# Mutations in an antibody Fv directed at a Paenibacillus BC1872 family protein

The target is a BC1872 family protein from Paenibacillus, possibly one domain of the full protein.

Target sequence: MTQTALTREQVLALKPGNNLDLIVAIEVMGHEPGEFKDGWIKLGPKFEGCPKRYSTDMSAAWEVIKTVQKEWAWEMKMHNTACEVDVYIGRKVYTSKNVSEAICKAALLAVLDI

Starting antibody Fv: VH: QVQLQESGPGLVAPSQSLSITCTVSGFSLTDYAVNWVRQPPGKGLEWLGMIAGNGNAYYNSALKSRLSISKDNSKSQVFLKMNSLHTDDTARYYCARPYRRGLLYWGQGTTLTVSS VL: DIVLTQSPASLSASVGETVTITCRASGNIKRFFAWYQQKQGKSPQLLVYYTSRLADGVPSRFSGSGSGTQYSLKINSLQPEDFGSYYCQHIKSPPYTFGGGTKLEIK

Backbone model:
Amino acid sequence: MTQTALTREQVLALKPGNNLDLIVAIEVMGHEPGEFKDGWIKLGPKFEGCPKRYSTDMSAAWEVIKTVQKEWAWEMKMHNTACEVDVYIGRKVYTSKNVSEAICKAALLAVLDI
Amino acid sequence: QVQLQESGPGLVAPSQSLSITCTVSGFSLTDYAVNWVRQPPGKGLEWLGMIAGNGNAYYNSALKSRLSISKDNSKSQVFLKMNSLHTDDTARYYCARPYRRGLLYWGQGTTLTVSS
Amino acid sequence: DIVLTQSPASLSASVGETVTITCRASGNIKRFFAWYQQKQGKSPQLLVYYTSRLADGVPSRFSGSGSGTQYSLKINSLQPEDFGSYYCQHIKSPPYTFGGGTKLEIK
């Protein structure tokens, strides 16, 4: 009921890794949080495990794009002088040298409307 | 402030075509999908389709052959077109915008009567 | 297409009672699930999104729950203003089908 809603600042401060992956799994990808161990999601009727590595594995990050593109336009712009990418999802943007992180954070900003 | 308003012809003969316009304000059509939902008199809600921010349209499977959804981003308008109208298409037609994967913002709806 | 089977179709209850409306999906909808209230002659109003999150301004006596294919809306301590129709909807993937509705009448 009263879990504090994630702020923009909290999302932007997340590092690539299990915590960011977990939040993406729940908020963007629709997974249920696990009951047996912090950081787990439900993977089937009787078992739980870690979320996919959305923030560090581009194949997993692409699943995030496939999900959000049903409702939001998206675009990626490469900055060759800084080796960074801007990821736009709707009107939200995140810039990173890590494309998977940028996808995850832009998706969270769009889905949570922060 | 987010607002949606439907406008349509009110009364249409069977076999003719319908065009309903949803005019939006307070948000850009490139940022959010717009959904169409109808409700026949005394009956439940039926999802008709949507157009996503990127312009991709999705339709109710049973009505897909008769529906077309398009938009004009610069005019903030979404268009619902339906061909080959039947009396069963008599309903109140709504447009709605999602917020966090629920349809939070609804227009007031416009009534279509299909009658000879 | 995912079919939502909403039950009951109608329900009578007294002020102060607790009621539960259920919706069963023909496939796993991964908590992309919403509940709407519709009063006579008005547009639907979002009550619950993402299975269990209350829309702004919705009283805390409403709660949503569920996972997989089974979802519920619970109304604790019914008030006179709660009468009307209720609809579930999934938002997993198009088509975003609705349940058949539940008419809640206050005795």

The site comprises helical residues in the stretches 26–29, 67–71 and 110–112, together with nearby loops. Binder residues carry the prefix H: or L: for the heavy or light chain and are numbered sequentially along each, not by an antibody scheme. Unprefixed residues belong to the target.

All structures and binding changes here are computed by a model that assesses predicted interfaces, and none is measured. Each trial is compared with the best design so far, called the reference. The first reference is the starting Fv, which the model cannot place reliably on the target.

## Trial 1: H:A33R

A long cation replaces alanine in CDR-H1, where no contacts can be assigned. Predicted binding is reduced. The pose stays uncertain, so no structural reason can be given.

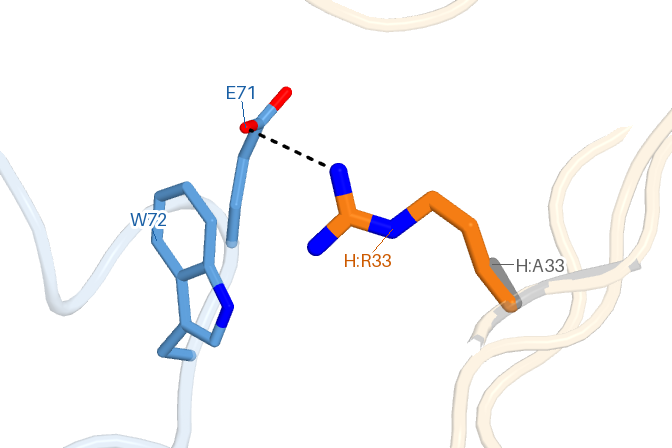
H:A33R near target E71 and W72, with the old binder laid onto the new pose, the old side chain gray, the new one orange and target residues blue. Only one of the repeated predictions is pictured each time, with dashes for its possible hydrogen bonds; the description keeps to bonds found in a majority of the models.

## Trial 2: H:A52W

This CDR-H2 alanine, without known partners, becomes tryptophan. The predicted effect is negative. The added aromatic surface yields no dependable pose.

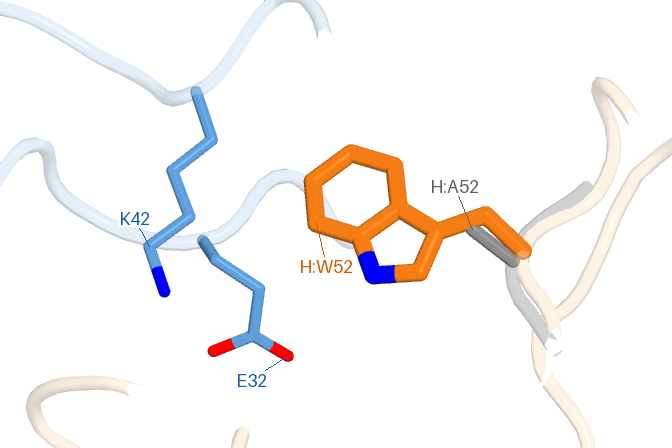
H:A52W with target E32 and K42, the old binder laid onto the new pose.

## Trial 3: L:F32N

A small amide replaces a CDR-L1 phenylalanine whose contacts are undefined. The variant is inferior by the score. Losing a hydrophobic ring may matter, but no reliable geometry confirms it.

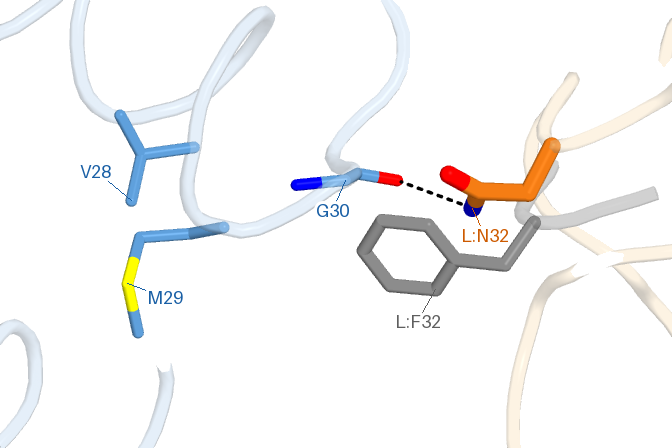
L:F32N beside target V28, M29 and G30.

## Trial 4: H:N54E

In CDR-H2, an asparagine with no assignable contacts becomes a longer, acidic residue. Predicted binding is reduced, and the role of the charge cannot be read from the unsettled complex.

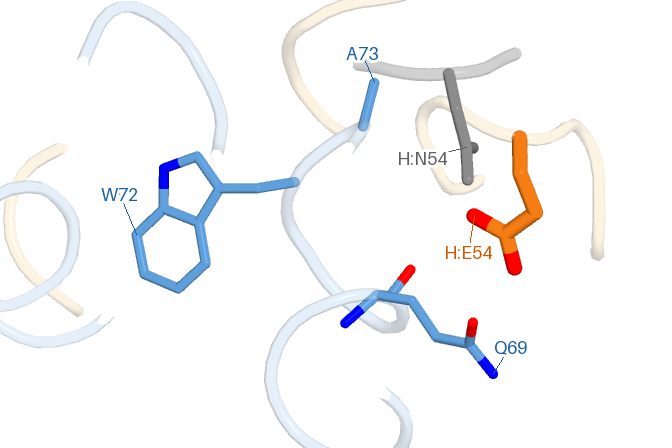
H:N54E near target Q69, W72 and A73.

## Trial 5: H:D31Y, H:G53Y and H:N54S

Two tyrosines and a serine enter CDR-H1 and CDR-H2, replacing residues with no established partners. Their joint predicted effect is negative. Placement remains doubtful, and no single mutation can be blamed.

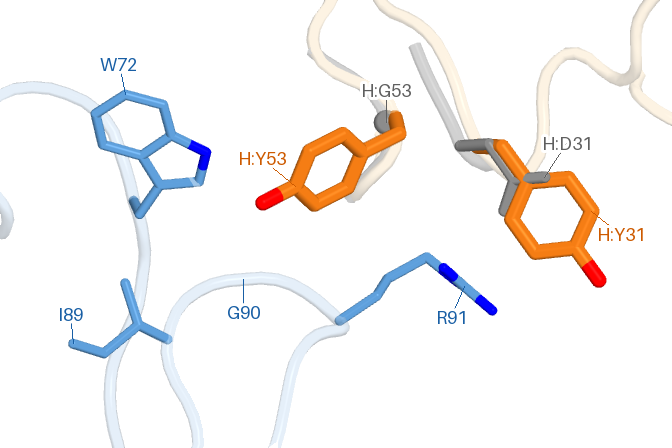
H:G53Y and H:D31Y with target W72, I89, G90 and R91, the old binder laid onto the new pose.

## Trial 6: H:G53N

A flexible CDR-H2 glycine, its contacts unknown, acquires an amide side chain. By the score, the result is inferior. There is again no trustworthy interface to explain why.

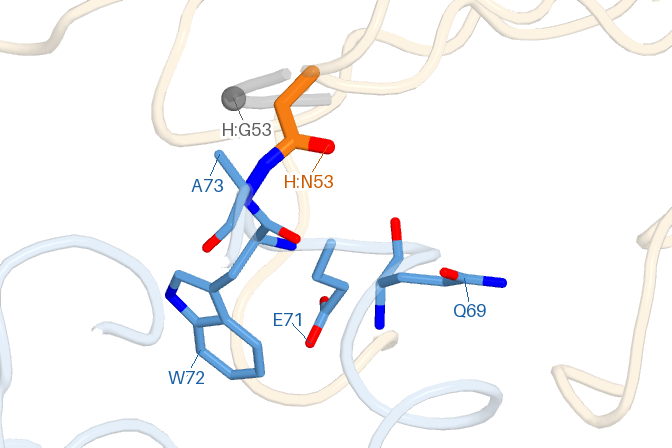
H:G53N beside target Q69, E71, W72 and A73.

## Trial 7: H:A52E and L:I91V

CDR-H2 gains an acid and a CDR-L3 isoleucine is shortened, both at positions without defined contacts. Predicted binding is reduced. The pose is still unresolved, and the starting Fv remains the reference.

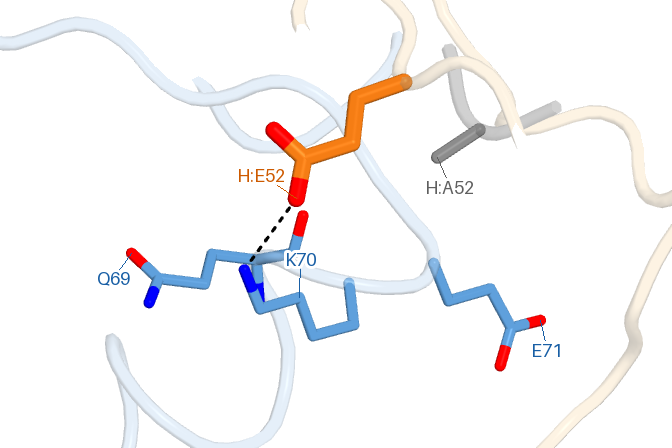
H:A52E near target Q69, K70 and E71.

## Trial 8: H:Y99R

Arginine replaces a CDR-H3 tyrosine that has no identifiable partner. The predicted effect is strongly positive, and this variant becomes the reference.

A credible pose now appears, with H:R99 lying against D113 and forming a salt bridge to it. Pairing a long cation with this carboxylate probably anchors the loop in a way neutral tyrosine cannot.

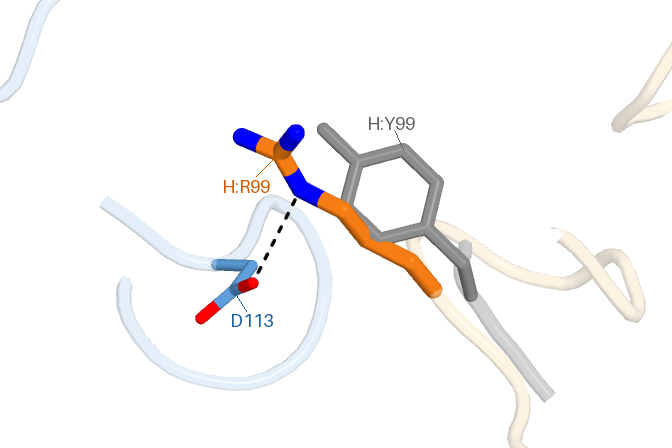
H:Y99R with target D113.

## Trial 9: L:Y50I

Isoleucine replaces a CDR-L2 tyrosine that hydrogen-bonds to the backbone of I26 and G30 and rests on I26 and E27. Predicted binding is sharply reduced.

The pose becomes unreliable. An isoleucine side chain cannot make these hydrogen bonds, on which this particular arrangement seems to depend.

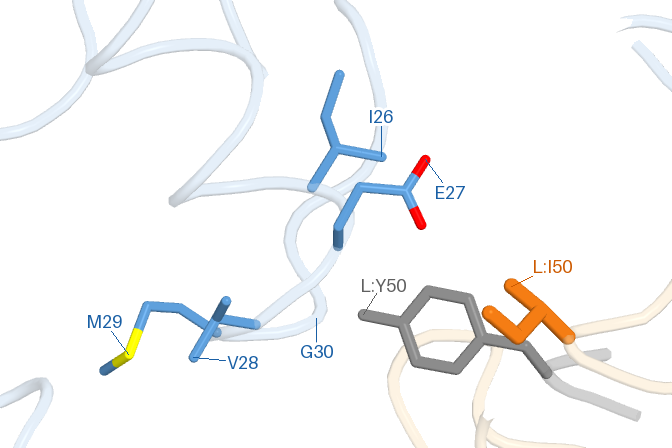
L:Y50I beside target I26, E27, V28, M29 and G30.

## Trial 10: H:N54F and L:R53H

H:N54 lies against A73, while L:R53 in CDR-L2 forms a salt bridge with E27. With phenylalanine and histidine in their places, the design is far inferior by the score.

It no longer docks convincingly. Histidine is shorter than arginine and mostly neutral, so a broken salt bridge is a plausible cause, although the phenylalanine may contribute.

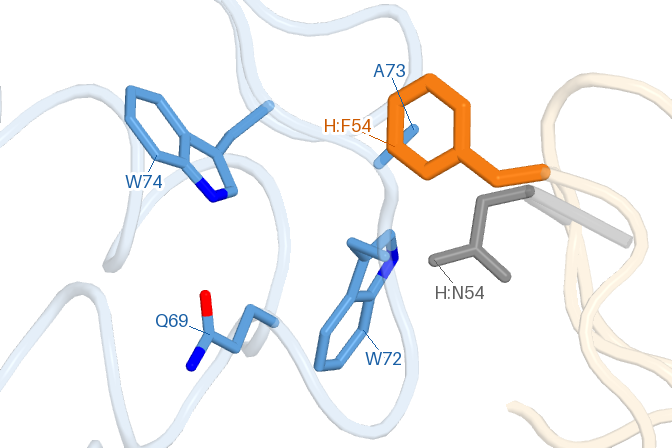
H:N54F near target Q69, W72, A73 and W74, the variant laid onto the earlier design's pose.

## Trial 11: L:K92Q

A CDR-L3 lysine that only grazes K70 becomes glutamine. Predicted binding is improved, and the mutation joins H:Y99R in the reference.

L:Q92 makes no persistent contact itself. Elsewhere, H:A52 settles against E71, H:G53 forms a main-chain hydrogen bond with E71, and H:N54 bonds to the Q69 backbone. L:Y50 loses its E27 contact and its bond to G30. Removing a positive charge near K70 may relieve repulsion and let the Fv reseat.

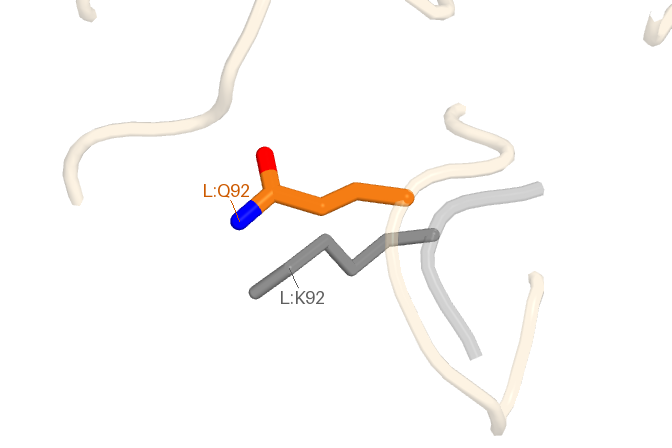
L:K92Q, with no target residue close enough to be drawn.

## Trial 12: H:Y58N and L:R53F

Asparagine replaces H:Y58, which brushes K70 from CDR-H2, and phenylalanine replaces L:R53, the salt-bridge partner of E27. The predicted effect is strongly negative.

No reliable pose survives. As in trial 10, removing L:R53 accompanies a collapse, which suggests that its charge matters, though neither trial isolates it.

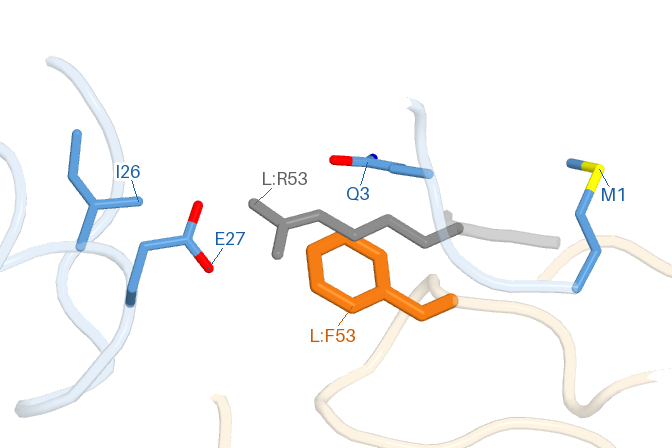
L:R53F with target M1, Q3, I26 and E27.

## Trial 13: H:Y32V, H:R101Y and L:Y50I

These mutations replace three hydrogen-bonding residues. H:Y32 in CDR-H1 bonds to D113, H:R101 in CDR-H3 to the V28 backbone, and L:Y50 to the backbone of I26 and H31 while resting on I26. The combination is far superior by the score, and all three mutations enter the reference.

The pose shifts. H:V32 contacts E71 and W72, and L:I50 covers G30. H:Y101 keeps the V28 bond, lays its ring against T67 and K70, and bonds to E71 through its backbone. H:D31 moves from R91 to W72, and main-chain hydrogen bonds join H:D31 to A73 and H:A33 to E71. H:A52 and H:G53 release E71.

Tyrosine plausibly suits position H:101 because it offers both a hydrogen bond and a flat packing surface, but the gain belongs to the set. L:Y50I, detrimental alone in trial 9, is apparently accommodated in the new pose.

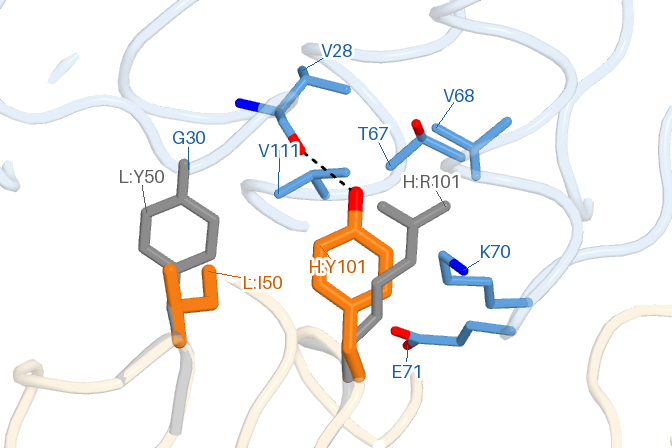
H:R101Y and L:Y50I with target V28, G30, T67, V68, K70, E71 and V111, the old binder laid onto the new pose.

## Trial 14: H:P98D

Aspartate replaces the CDR-H3 proline that sits against E71. Predicted binding is greatly reduced.

The model can no longer place the Fv with confidence. A carboxylate beside E71 is likely to be repelled, and the loop also loses the rigidity of proline.

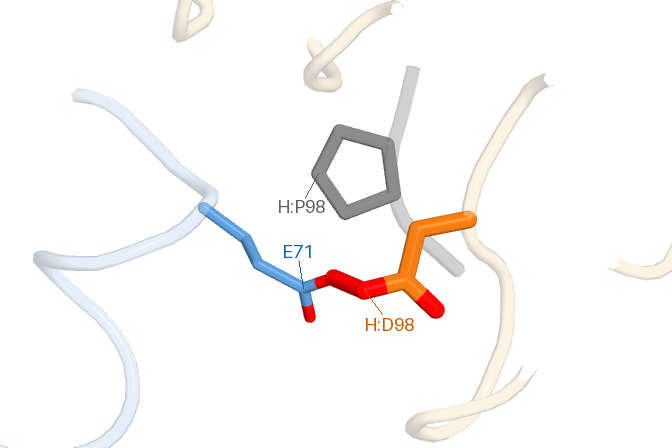
H:P98D beside target E71.

## Trial 15: L:F32P

The ring of L:F32 spans M29, T67 and K70. With proline in its place, the predicted effect is strongly negative.

L:P32 only skims K70, while H:Y101 loses its packing against K70 and L:R53 its packing against G30. Proline is probably too small to bridge the two helical stretches, and it may distort the loop.

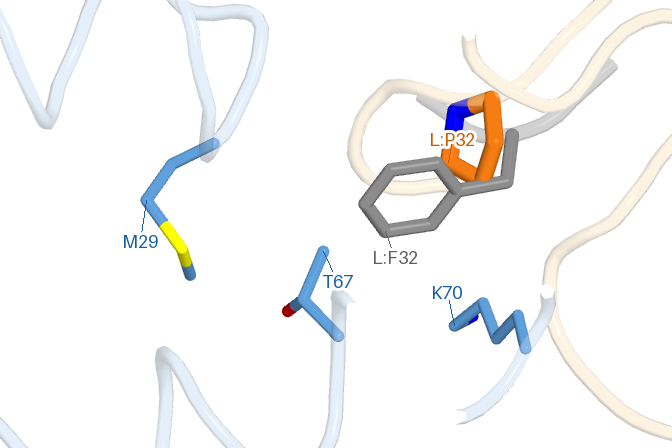
L:F32P with target M29, T67 and K70.

## Trial 16: H:P98A, L:S52A and L:R53H

Two alanines and a histidine are introduced. Beforehand, H:P98 touches E71 and L:S52 in CDR-L2 hydrogen-bonds to E32. L:R53 now forms its salt bridge with E32, covers G30 and bonds to the backbone of I26 and H31. The variant is inferior by the score.

H:A98 still touches E71, but L:A52 scarcely reaches E32 and L:H53 has no lasting partner. Also lost are the contacts of H:D31 with W72, L:R31 with H31, and L:F32 with M29. Dismantling the polar network of CDR-L2 is the likeliest cause, though the three mutations cannot be separated.

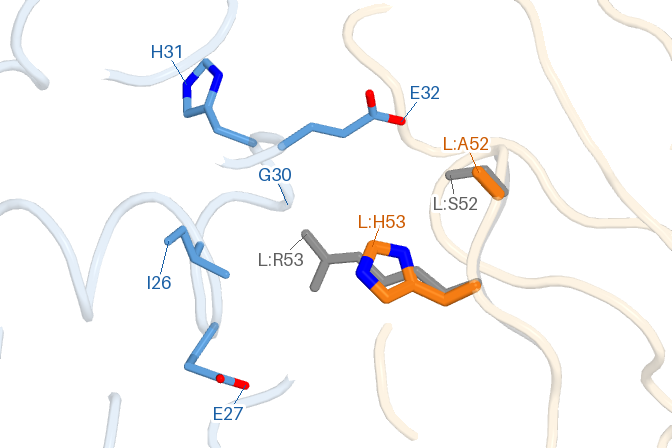
L:R53H and L:S52A near target I26, E27, G30, H31 and E32.

## Trial 17: H:A33V and H:R100F

Valine replaces H:A33, which shares a main-chain hydrogen bond with E71. Phenylalanine replaces H:R100 in CDR-H3, which forms a salt bridge with E27, bonds to the V111 backbone and uses its own backbone to bind E71. Predicted binding is improved, and both mutations pass into the reference.

Both bonds to E71 persist. H:V33 adds packing against K70 and E71, and H:F100 rests on V111. E71 also gains a salt bridge with H:R99 and contact with H:Y101. H:D31 returns from W72 to R91, H:V32 leaves E71, and L:R31 loses its bond to H31. Closer packing and the new ion pair appear to outweigh the lost E27 bridge, although neither mutation can be credited alone.

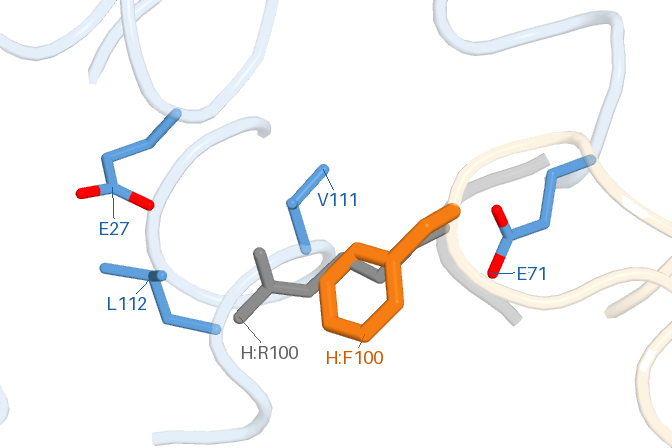
H:R100F with target E27, E71, V111 and L112.

## Trial 18: H:V32W and L:I91K

H:V32, which touches W72, becomes tryptophan. L:I91, which lies against K70 and bonds to it through the backbone, becomes lysine. The predicted effect is strongly negative.

H:W32 reaches both E71 and W72. L:K91 keeps the backbone bond but loses the packing, and H:F100 parts from V111. Repulsion between L:K91 and K70, crowding by the tryptophan, or both could be responsible.

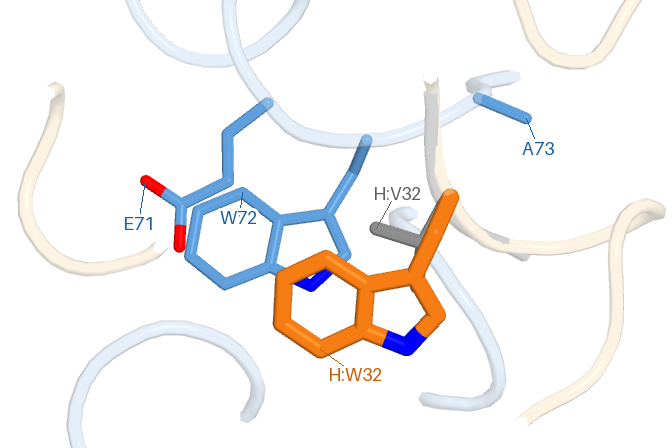
H:V32W beside target E71, W72 and A73.

## The resulting design and the preferences of the site

The best design is that of trial 17, carrying H:Y32V, H:A33V, H:Y99R, H:R100F, H:R101Y, L:Y50I and L:K92Q. Its modelled interface is confident, and its predicted binding is greatly improved over the start.

Final Fv: VH: QVQLQESGPGLVAPSQSLSITCTVSGFSLTDVVVNWVRQPPGKGLEWLGMIAGNGNAYYNSALKSRLSISKDNSKSQVFLKMNSLHTDDTARYYCARPRFYGLLYWGQGTTLTVSS VL: DIVLTQSPASLSASVGETVTITCRASGNIKRFFAWYQQKQGKSPQLLVYITSRLADGVPSRFSGSGSGTQYSLKINSLQPEDFGSYYCQHIQSPPYTFGGGTKLEIK

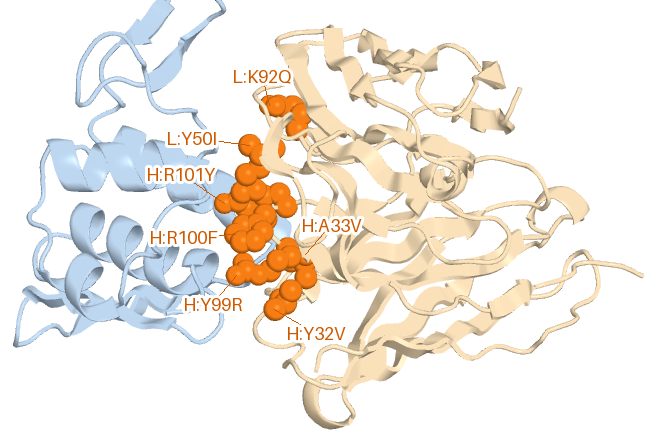
The whole final complex, with the target pale blue, the binder pale orange and side chains that differ from the start as orange spheres.

The predictions favor an interface centered on K70 and E71. E71 takes a cation at H:99, where arginine also bonds to the V111 backbone, along with backbone hydrogen bonds from H:V33, H:F100 and H:Y101 and packing from H:P98. K70 is best surrounded by uncharged residues: aromatic rings at H:101 and L:32, branched aliphatic side chains at H:33 and L:91, and glutamine at L:92, whose backbone now bonds to it.

Around this center, the favored design places a compact valine at H:32 against W72, phenylalanine at H:100 against V111, and H:D31 along A73, G90 and R91. The light chain covers G30 with L:I50 and reaches the M29 backbone with L:R31, while arginine at L:53 pairs with E32 and bonds to the neighboring target backbone.

The predictions argue against an acid at H:98 and against losing the ring at L:32. Less certainly, because these mutations come in combinations, they disfavor replacing L:R53, adding bulk at H:32 and placing lysine at L:91 beside K70. The preference at L:50 depends on context, with isoleucine favored only alongside the accompanying heavy-chain mutations and the shifted pose.